The target is the beta subunit of phenylalanine–tRNA ligase from Bacteroidota, possibly one domain of it.

Target sequence: MKVSYKWLKDYVDFDLTPQETADALTSTGLEVDSLEEVQSIKGGLQGLFVGKVLTCENHPNSDHLHITTVDLGKGEPQQIVCGAPNVAAGQKVIVADLGCVLYDGEESFTIKKGRLRGVDSFGMICAEDEIGVGTSHDGIIVLPEDAVVGTPAAEYYHLESDWDYRNRYYR

Starting binder, the first template: MSEAEQEIMQGLAQYQISPKDFKELLKNGDEFLKDKLKVYLEDEDKSEAKDDFYEEARERLDRLKQ

Every structure here, and the direction of every change in binding, comes from computation; none has been confirmed by measurement.

## Mutant 1: E55→G

E55 sits on the binder's helix 4, where its side chain hydrogen-bonds to the target's S62 and forms a salt bridge with the target's R117. The swap to glycine removes the whole side chain.

The result is a large predicted loss, so the template stays as it was. G55 only grazes the target's H64 and R117. The binder's Q14, over on helix 1, also loses its side-chain hydrogen bonds to the target's V81, S121 and G123. The likely reason is simple: glycine has no acid to offer R117.

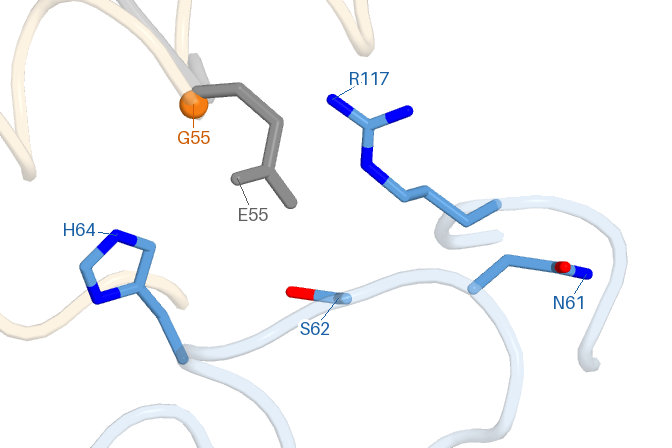
Close-up of E55→G with the target's N61, S62, H64 and R117; the old side chain is gray, the new one orange and the target's residues blue. Throughout, dashed lines are the polar contacts of just the one model drawn; only those that persist from model to model count as bonds in the text.

## Mutant 2: S18→L

S18 lies in the loop after helix 1 and rests against the target's H137. Leucine is larger and purely hydrophobic.

The modelled interaction gets weaker, and the swap is not kept. L18 still sits against H137, so the local contact does not explain the drop. Elsewhere, the binder's E3 loses its salt bridge with the target's K112, and Q14 loses hydrogen bonds to V81 and S121. These losses may contribute, though why they follow from this swap is unclear.

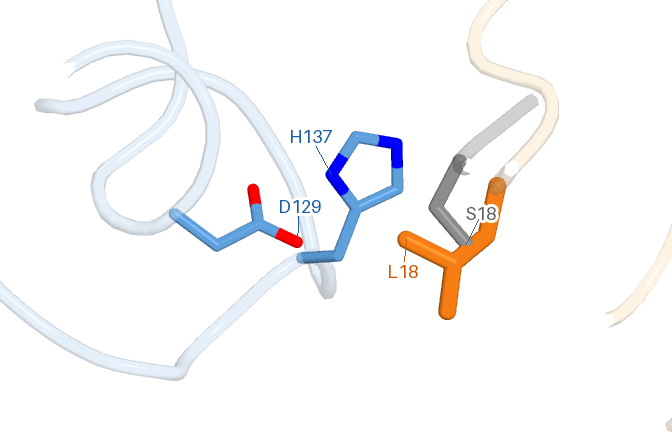
Close-up of S18→L with the target's D129 and H137.

## Mutant 3: E55→W and R58→E

Two swaps on helix 4 come together. E55 holds the target's S62 and R117, as before. R58, one turn further along, lies against the target's H64 and hydrogen-bonds to the backbone of G83.

By the model, this mutant is much less likely to bind, and the template is unchanged. W55 stacks against R117 but makes no hydrogen bond or salt bridge. E58 keeps touching H64 and forms its own salt bridge with R117, while the bond to G83 is gone. Perhaps an acid at 58 cannot make up for the one missing at 55, but the pair cannot be separated here.

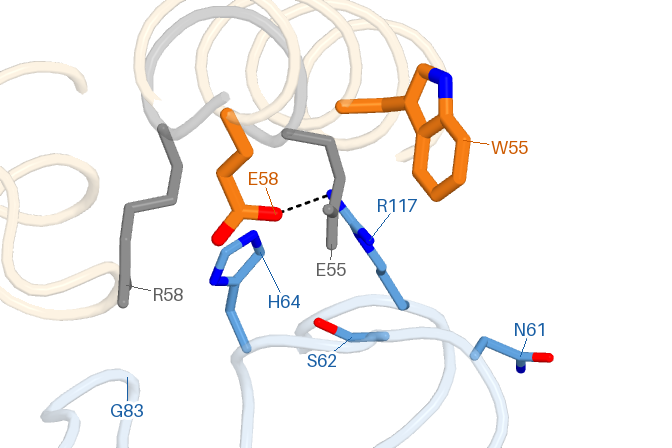
Close-up of E55→W and R58→E with the target's N61, S62, H64, G83 and R117.

## Mutant 4: M9→K and E59→H

M9, on helix 1, covers the target's F109. E59, on helix 4, touches the target's H64 and hydrogen-bonds to it. The swaps place a positive charge at 9 and an imidazole ring at 59.

Predicted affinity falls, and neither swap is carried forward. K9 does gain a salt bridge with the target's E107 while keeping F109. H59 still touches H64 but loses the hydrogen bond, and the binder's Q16 lets go of H137. The gain at 9 looks sensible on charge, so the cost may lie elsewhere, but this mutant alone cannot show where.

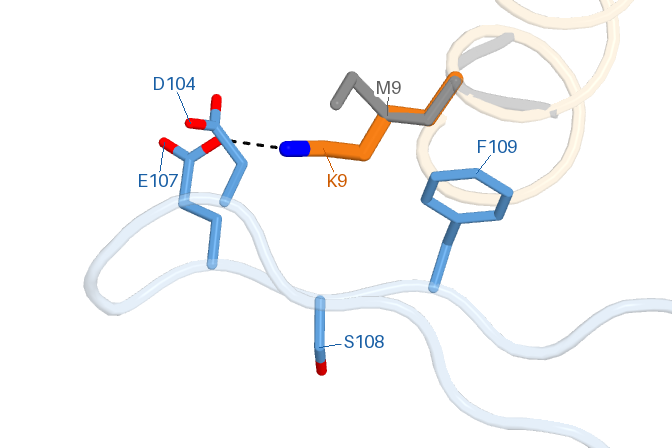
Close-up of M9→K with the target's D104, E107, S108 and F109.

## Mutant 5: K27→E

K27 is on helix 2 and has no lasting contact with the target. The swap reverses its charge.

The model sees no real change in binding, and the template stays. E27 doesn't touch the target either, which fits the flat result.

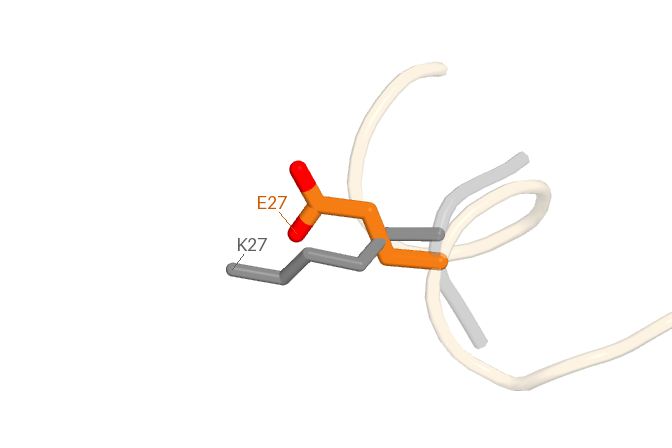
Close-up of K27→E, with no target residue near enough to be drawn.

## Mutant 6: Y15→D

Y15, near the end of helix 1, lays its aromatic ring against the target's H64 and L65. Aspartate is much smaller and carries a negative charge.

The modelled interface deteriorates badly, and the template is retained. The model no longer settles on a reliable placement for the binder, so new contacts cannot be read. A small, charged side chain is probably a poor substitute for an aromatic ring beside a hydrophobic leucine.

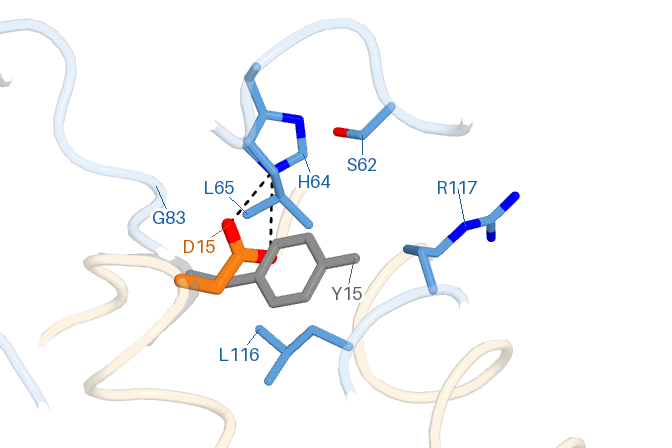
Close-up of Y15→D with the target's S62, H64, L65, G83, L116 and R117.

## Mutant 7: Q14→I

Q14 is a hub on helix 1. Its side chain hydrogen-bonds to S121 and to the backbone of V81 and G123, and touches L116 and M124. Its own backbone also bonds to that of G83. All of these partners are the target's.

Predicted binding comes out about level, so the template is kept. I14 retains the backbone bond to G83 and the contacts with L116 and M124, and adds V81. The side-chain hydrogen bonds disappear. Hydrophobic contact may be offsetting the lost polar bonds.

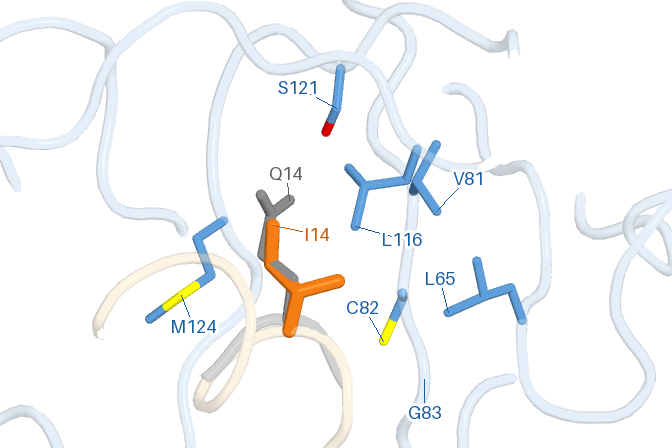
Close-up of Q14→I with the target's L65, V81, C82, G83, L116, S121 and M124.

## Mutant 8: E55→A

Position 55 again, with the same S62 and R117 partners on the target. Alanine keeps only a stub of the side chain.

There is a large predicted loss, and the template does not move. A55 has little more than glancing contact with H64 and R117. Nearby, the binder's Y54 comes away from the target's L116, and R58 loses its bond to G83. As with glycine, the missing acid is the likeliest cause.

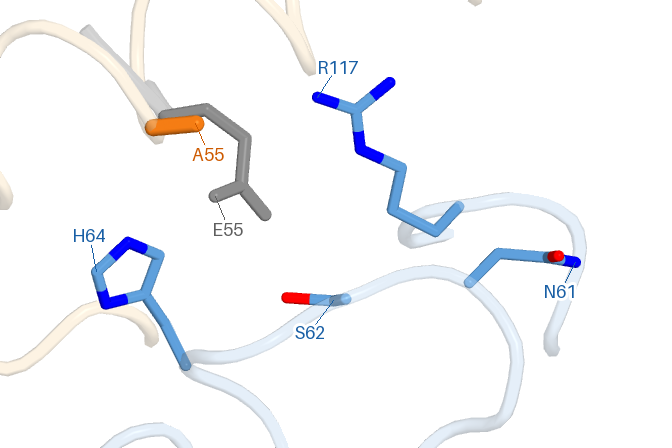
Close-up of E55→A with the target's N61, S62, H64 and R117.

## Mutant 9: M9→L and D51→Q

M9 covers the target's F109. D51, at the start of helix 4, touches the target's R117 and hydrogen-bonds to its backbone. Leucine keeps position 9 hydrophobic; glutamine takes the charge away from 51.

The modelled interaction weakens, and both swaps are dropped. L9 still covers F109. Q51 touches L116 and R117 but no longer hydrogen-bonds, and Q14 loses its side-chain bonds. Losing a negative charge beside R117 may matter, though the two swaps are not tested apart.

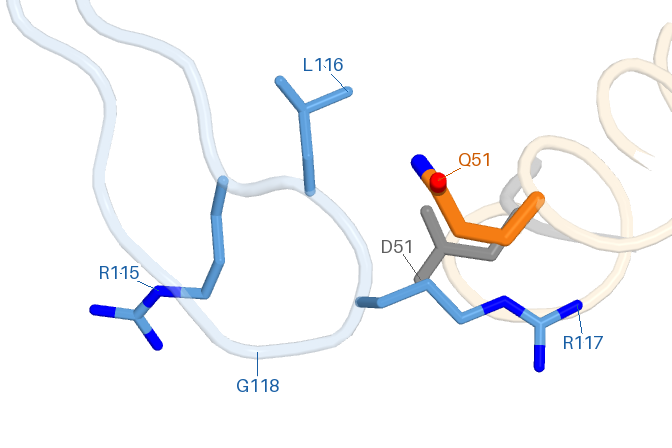
Close-up of D51→Q with the target's R115, L116, R117 and G118.

## Mutant 10: Q16→H

Q16, in the loop after helix 1, touches the target's A84, H137 and G139, and its side chain hydrogen-bonds to the backbone of H137.

Here the modelled interface improves, and H16 joins the template. It keeps all of those contacts, adds P85, and gains a side-chain bond to the backbone of G139. Its own backbone now bonds to H137 as well. Histidine's ring is both flat and polar, which probably lets it cover the surface and hydrogen-bond at once.

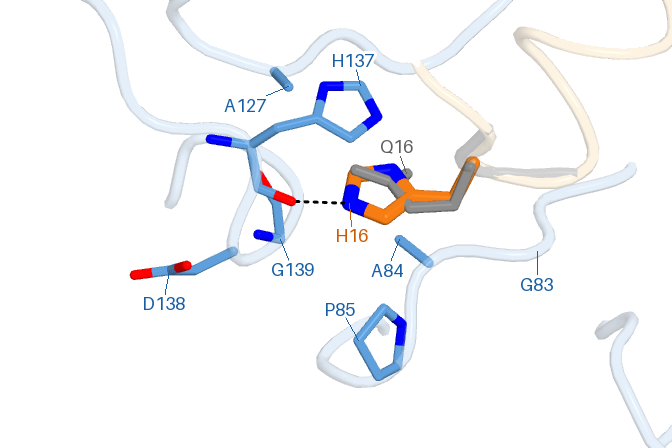
Close-up of Q16→H with the target's G83, A84, P85, A127, H137, D138 and G139.

## Mutant 11: S18→E and K50→D

S18 rests on the target's H137. K50, at the start of helix 4, hydrogen-bonds to the backbone of the target's R115. Both swaps bring in an acid.

Predicted affinity falls sharply, and the template keeps S18 and K50. E18 still touches H137 but now lies close to the target's D129, another negative charge. D50 has no lasting contact. Repulsion from D129 and the lost bond to R115 are both plausible causes, and nothing here divides the blame.

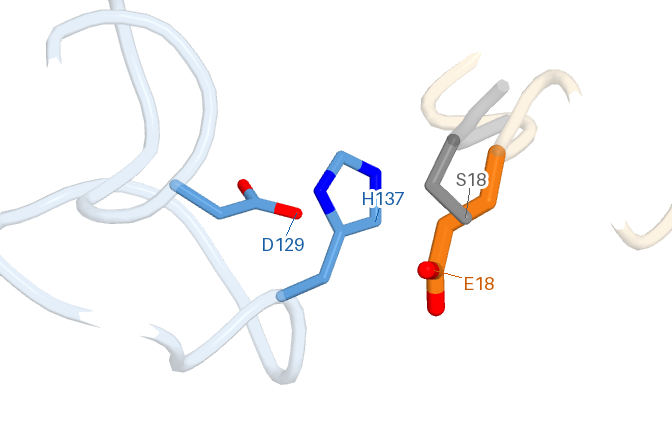
Close-up of S18→E with the target's D129 and H137.

## Mutant 12: E3→P

E3 is near the start of helix 1. In the current template it comes only marginally close to the target's K112.

The swap makes no clear difference to predicted binding, and E3 stays. P3 has no lasting contact with the target. So little was at stake at this position that a flat result is unsurprising.

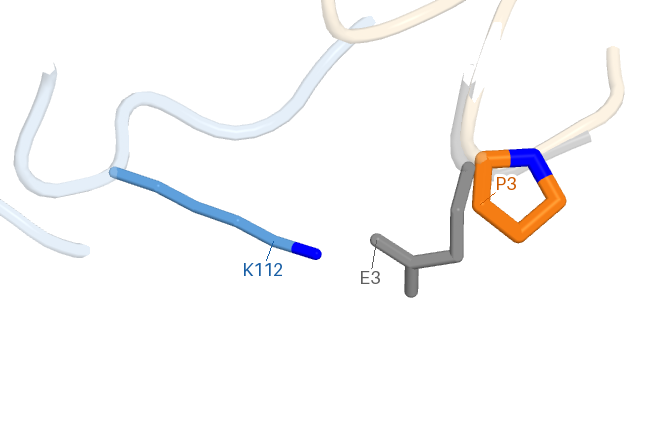
Close-up of E3→P with the target's K112.

## Mutant 13: E55→K

E55 still bonds to the target's S62 and R117. Lysine is long enough to reach out, but its charge is the opposite one.

By the model, binding becomes far less likely, and the template holds. No trustworthy placement of the binder emerges, so its contacts are unknown. A positive side chain facing the positive R117 would be expected to repel it.

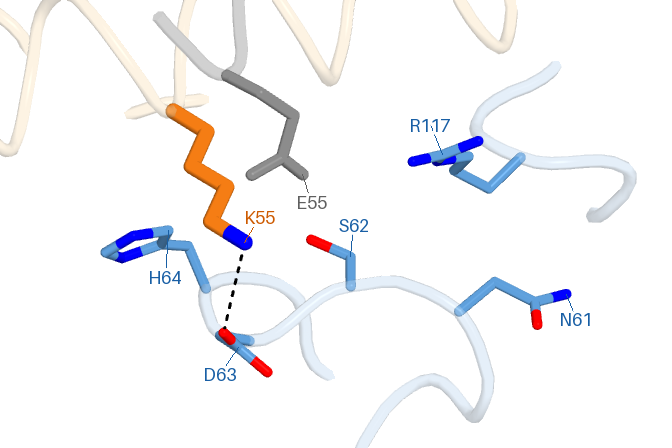
Close-up of E55→K with the target's N61, S62, D63, H64 and R117.

## Mutant 14: M9→K and K46→N

M9→K returns, now on the template with H16 and beside a different partner. M9 covers the target's F109; K46, in the loop before helix 4, has no lasting contact.

This time there is a predicted gain, and both swaps enter the template. K9 keeps F109 and adds a salt bridge with the target's E107, while N46 touches nothing on the target. The new pairing of opposite charges is the natural explanation, but K46→N has not been tested alone.

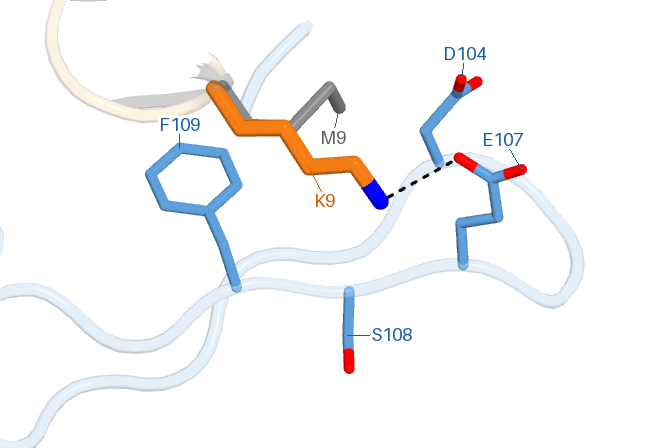
Close-up of M9→K with the target's D104, E107, S108 and F109.

## Mutant 15: K27→E

The charge reversal on helix 2 is repeated on the updated template. K27 still lies away from the target.

Predicted binding again holds steady, and K27 remains. E27 finds no partner on the target, just as before.

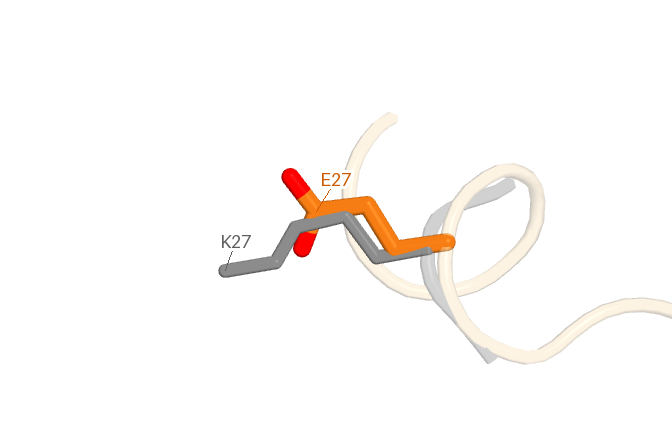
Close-up of K27→E on the updated template, with no target residue near enough to be drawn.

## Mutant 16: I8→F

I8, on helix 1, makes no lasting contact with the target. Phenylalanine is bulkier and aromatic.

The mutant is more likely to bind, by the model, and F8 is carried forward. F8 itself does not touch the target. Elsewhere, Y15 shifts from the target's H64 to L116, E55 adds contact with S62, and the binder's D62 hydrogen-bonds to H64. How a swap at 8 would bring this about is not visible in the contacts.

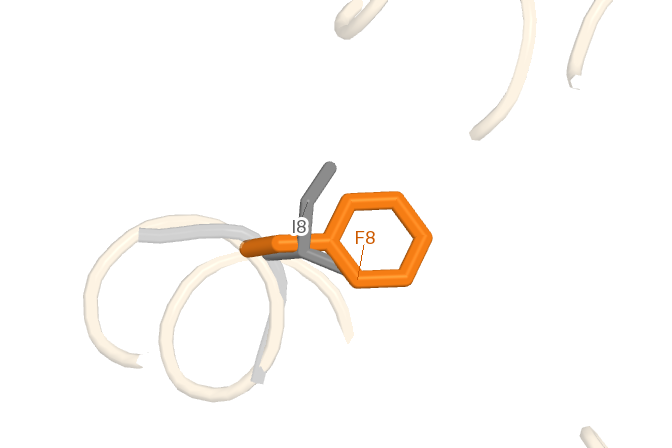
Close-up of I8→F, with no target residue near enough to be drawn.

## Mutant 17: Q14→Y and E48→Y

Q14 still has its full set of bonds around the target's V81, G83, S121 and G123. E48, on helix 4, is only marginally close to the target's R117. Both become tyrosine.

Predicted affinity drops, and the template keeps Q14 and E48. Y14 retains the backbone bond to G83 and bonds to the backbone of K112 and G123, but loses its bonds to V81 and S121. Y48 has no lasting contact. Tyrosine's bulk may suit position 14 poorly, though E48→Y could share the cost.

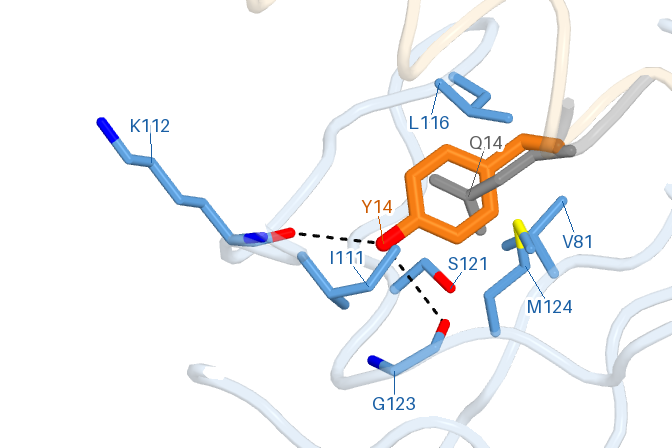
Close-up of Q14→Y with the target's V81, I111, K112, L116, S121, G123 and M124.

## The final design

The last template is the best design overall. It differs from the start by I8→F, M9→K, Q16→H and K46→N, and its predicted gain over the start is large.

Final binder: MSEAEQEFKQGLAQYHISPKDFKELLKNGDEFLKDKLKVYLEDEDNSEAKDDFYEEARERLDRLKQ

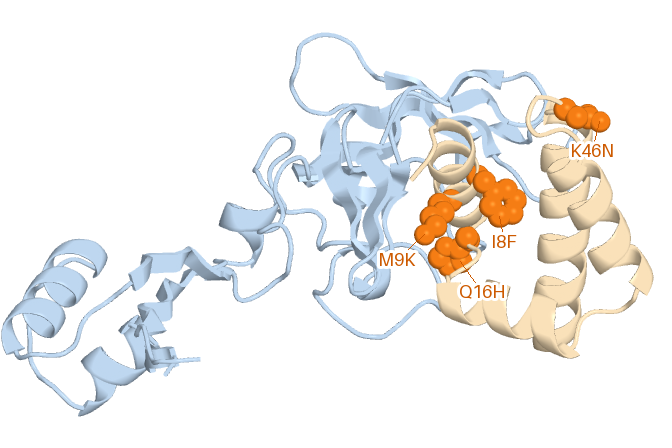
The whole final complex, with the target pale blue, the binder pale orange and the side chains that differ from the start shown as orange spheres.

## What this target wants from a binder

The predictions favor an acid at 55 above all, to meet the target's R117 and S62. Glycine, alanine and lysine each bring a large predicted loss there, as does tryptophan alongside R58→E. Position 15 seems to need an aromatic side chain against H64, L65 or L116; aspartate, the only alternative tried, fares very badly.

At 16, histidine is favored over glutamine for the surface around A84, P85, H137 and G139. At 9, a side chain that covers F109 and carries a positive charge toward E107 looks promising, but lysine gains in one pair and loses in another, so some doubt remains.

Position 14 accepts glutamine or isoleucine about equally, while tyrosine is doubtful. Position 18 is best left as a small serine: leucine weakens predicted binding, and an acid near D129 looks risky. Keeping K50, D51, R58 and E59 is prudent, though each was changed only alongside another residue.

Positions 3 and 27 tolerate the swaps tried. Position 8 is a reminder that a residue with no target contact can still shift the prediction. The main things to avoid are losing the acid at 55, putting a positive charge there, and replacing the aromatic ring at 15 with a small acid.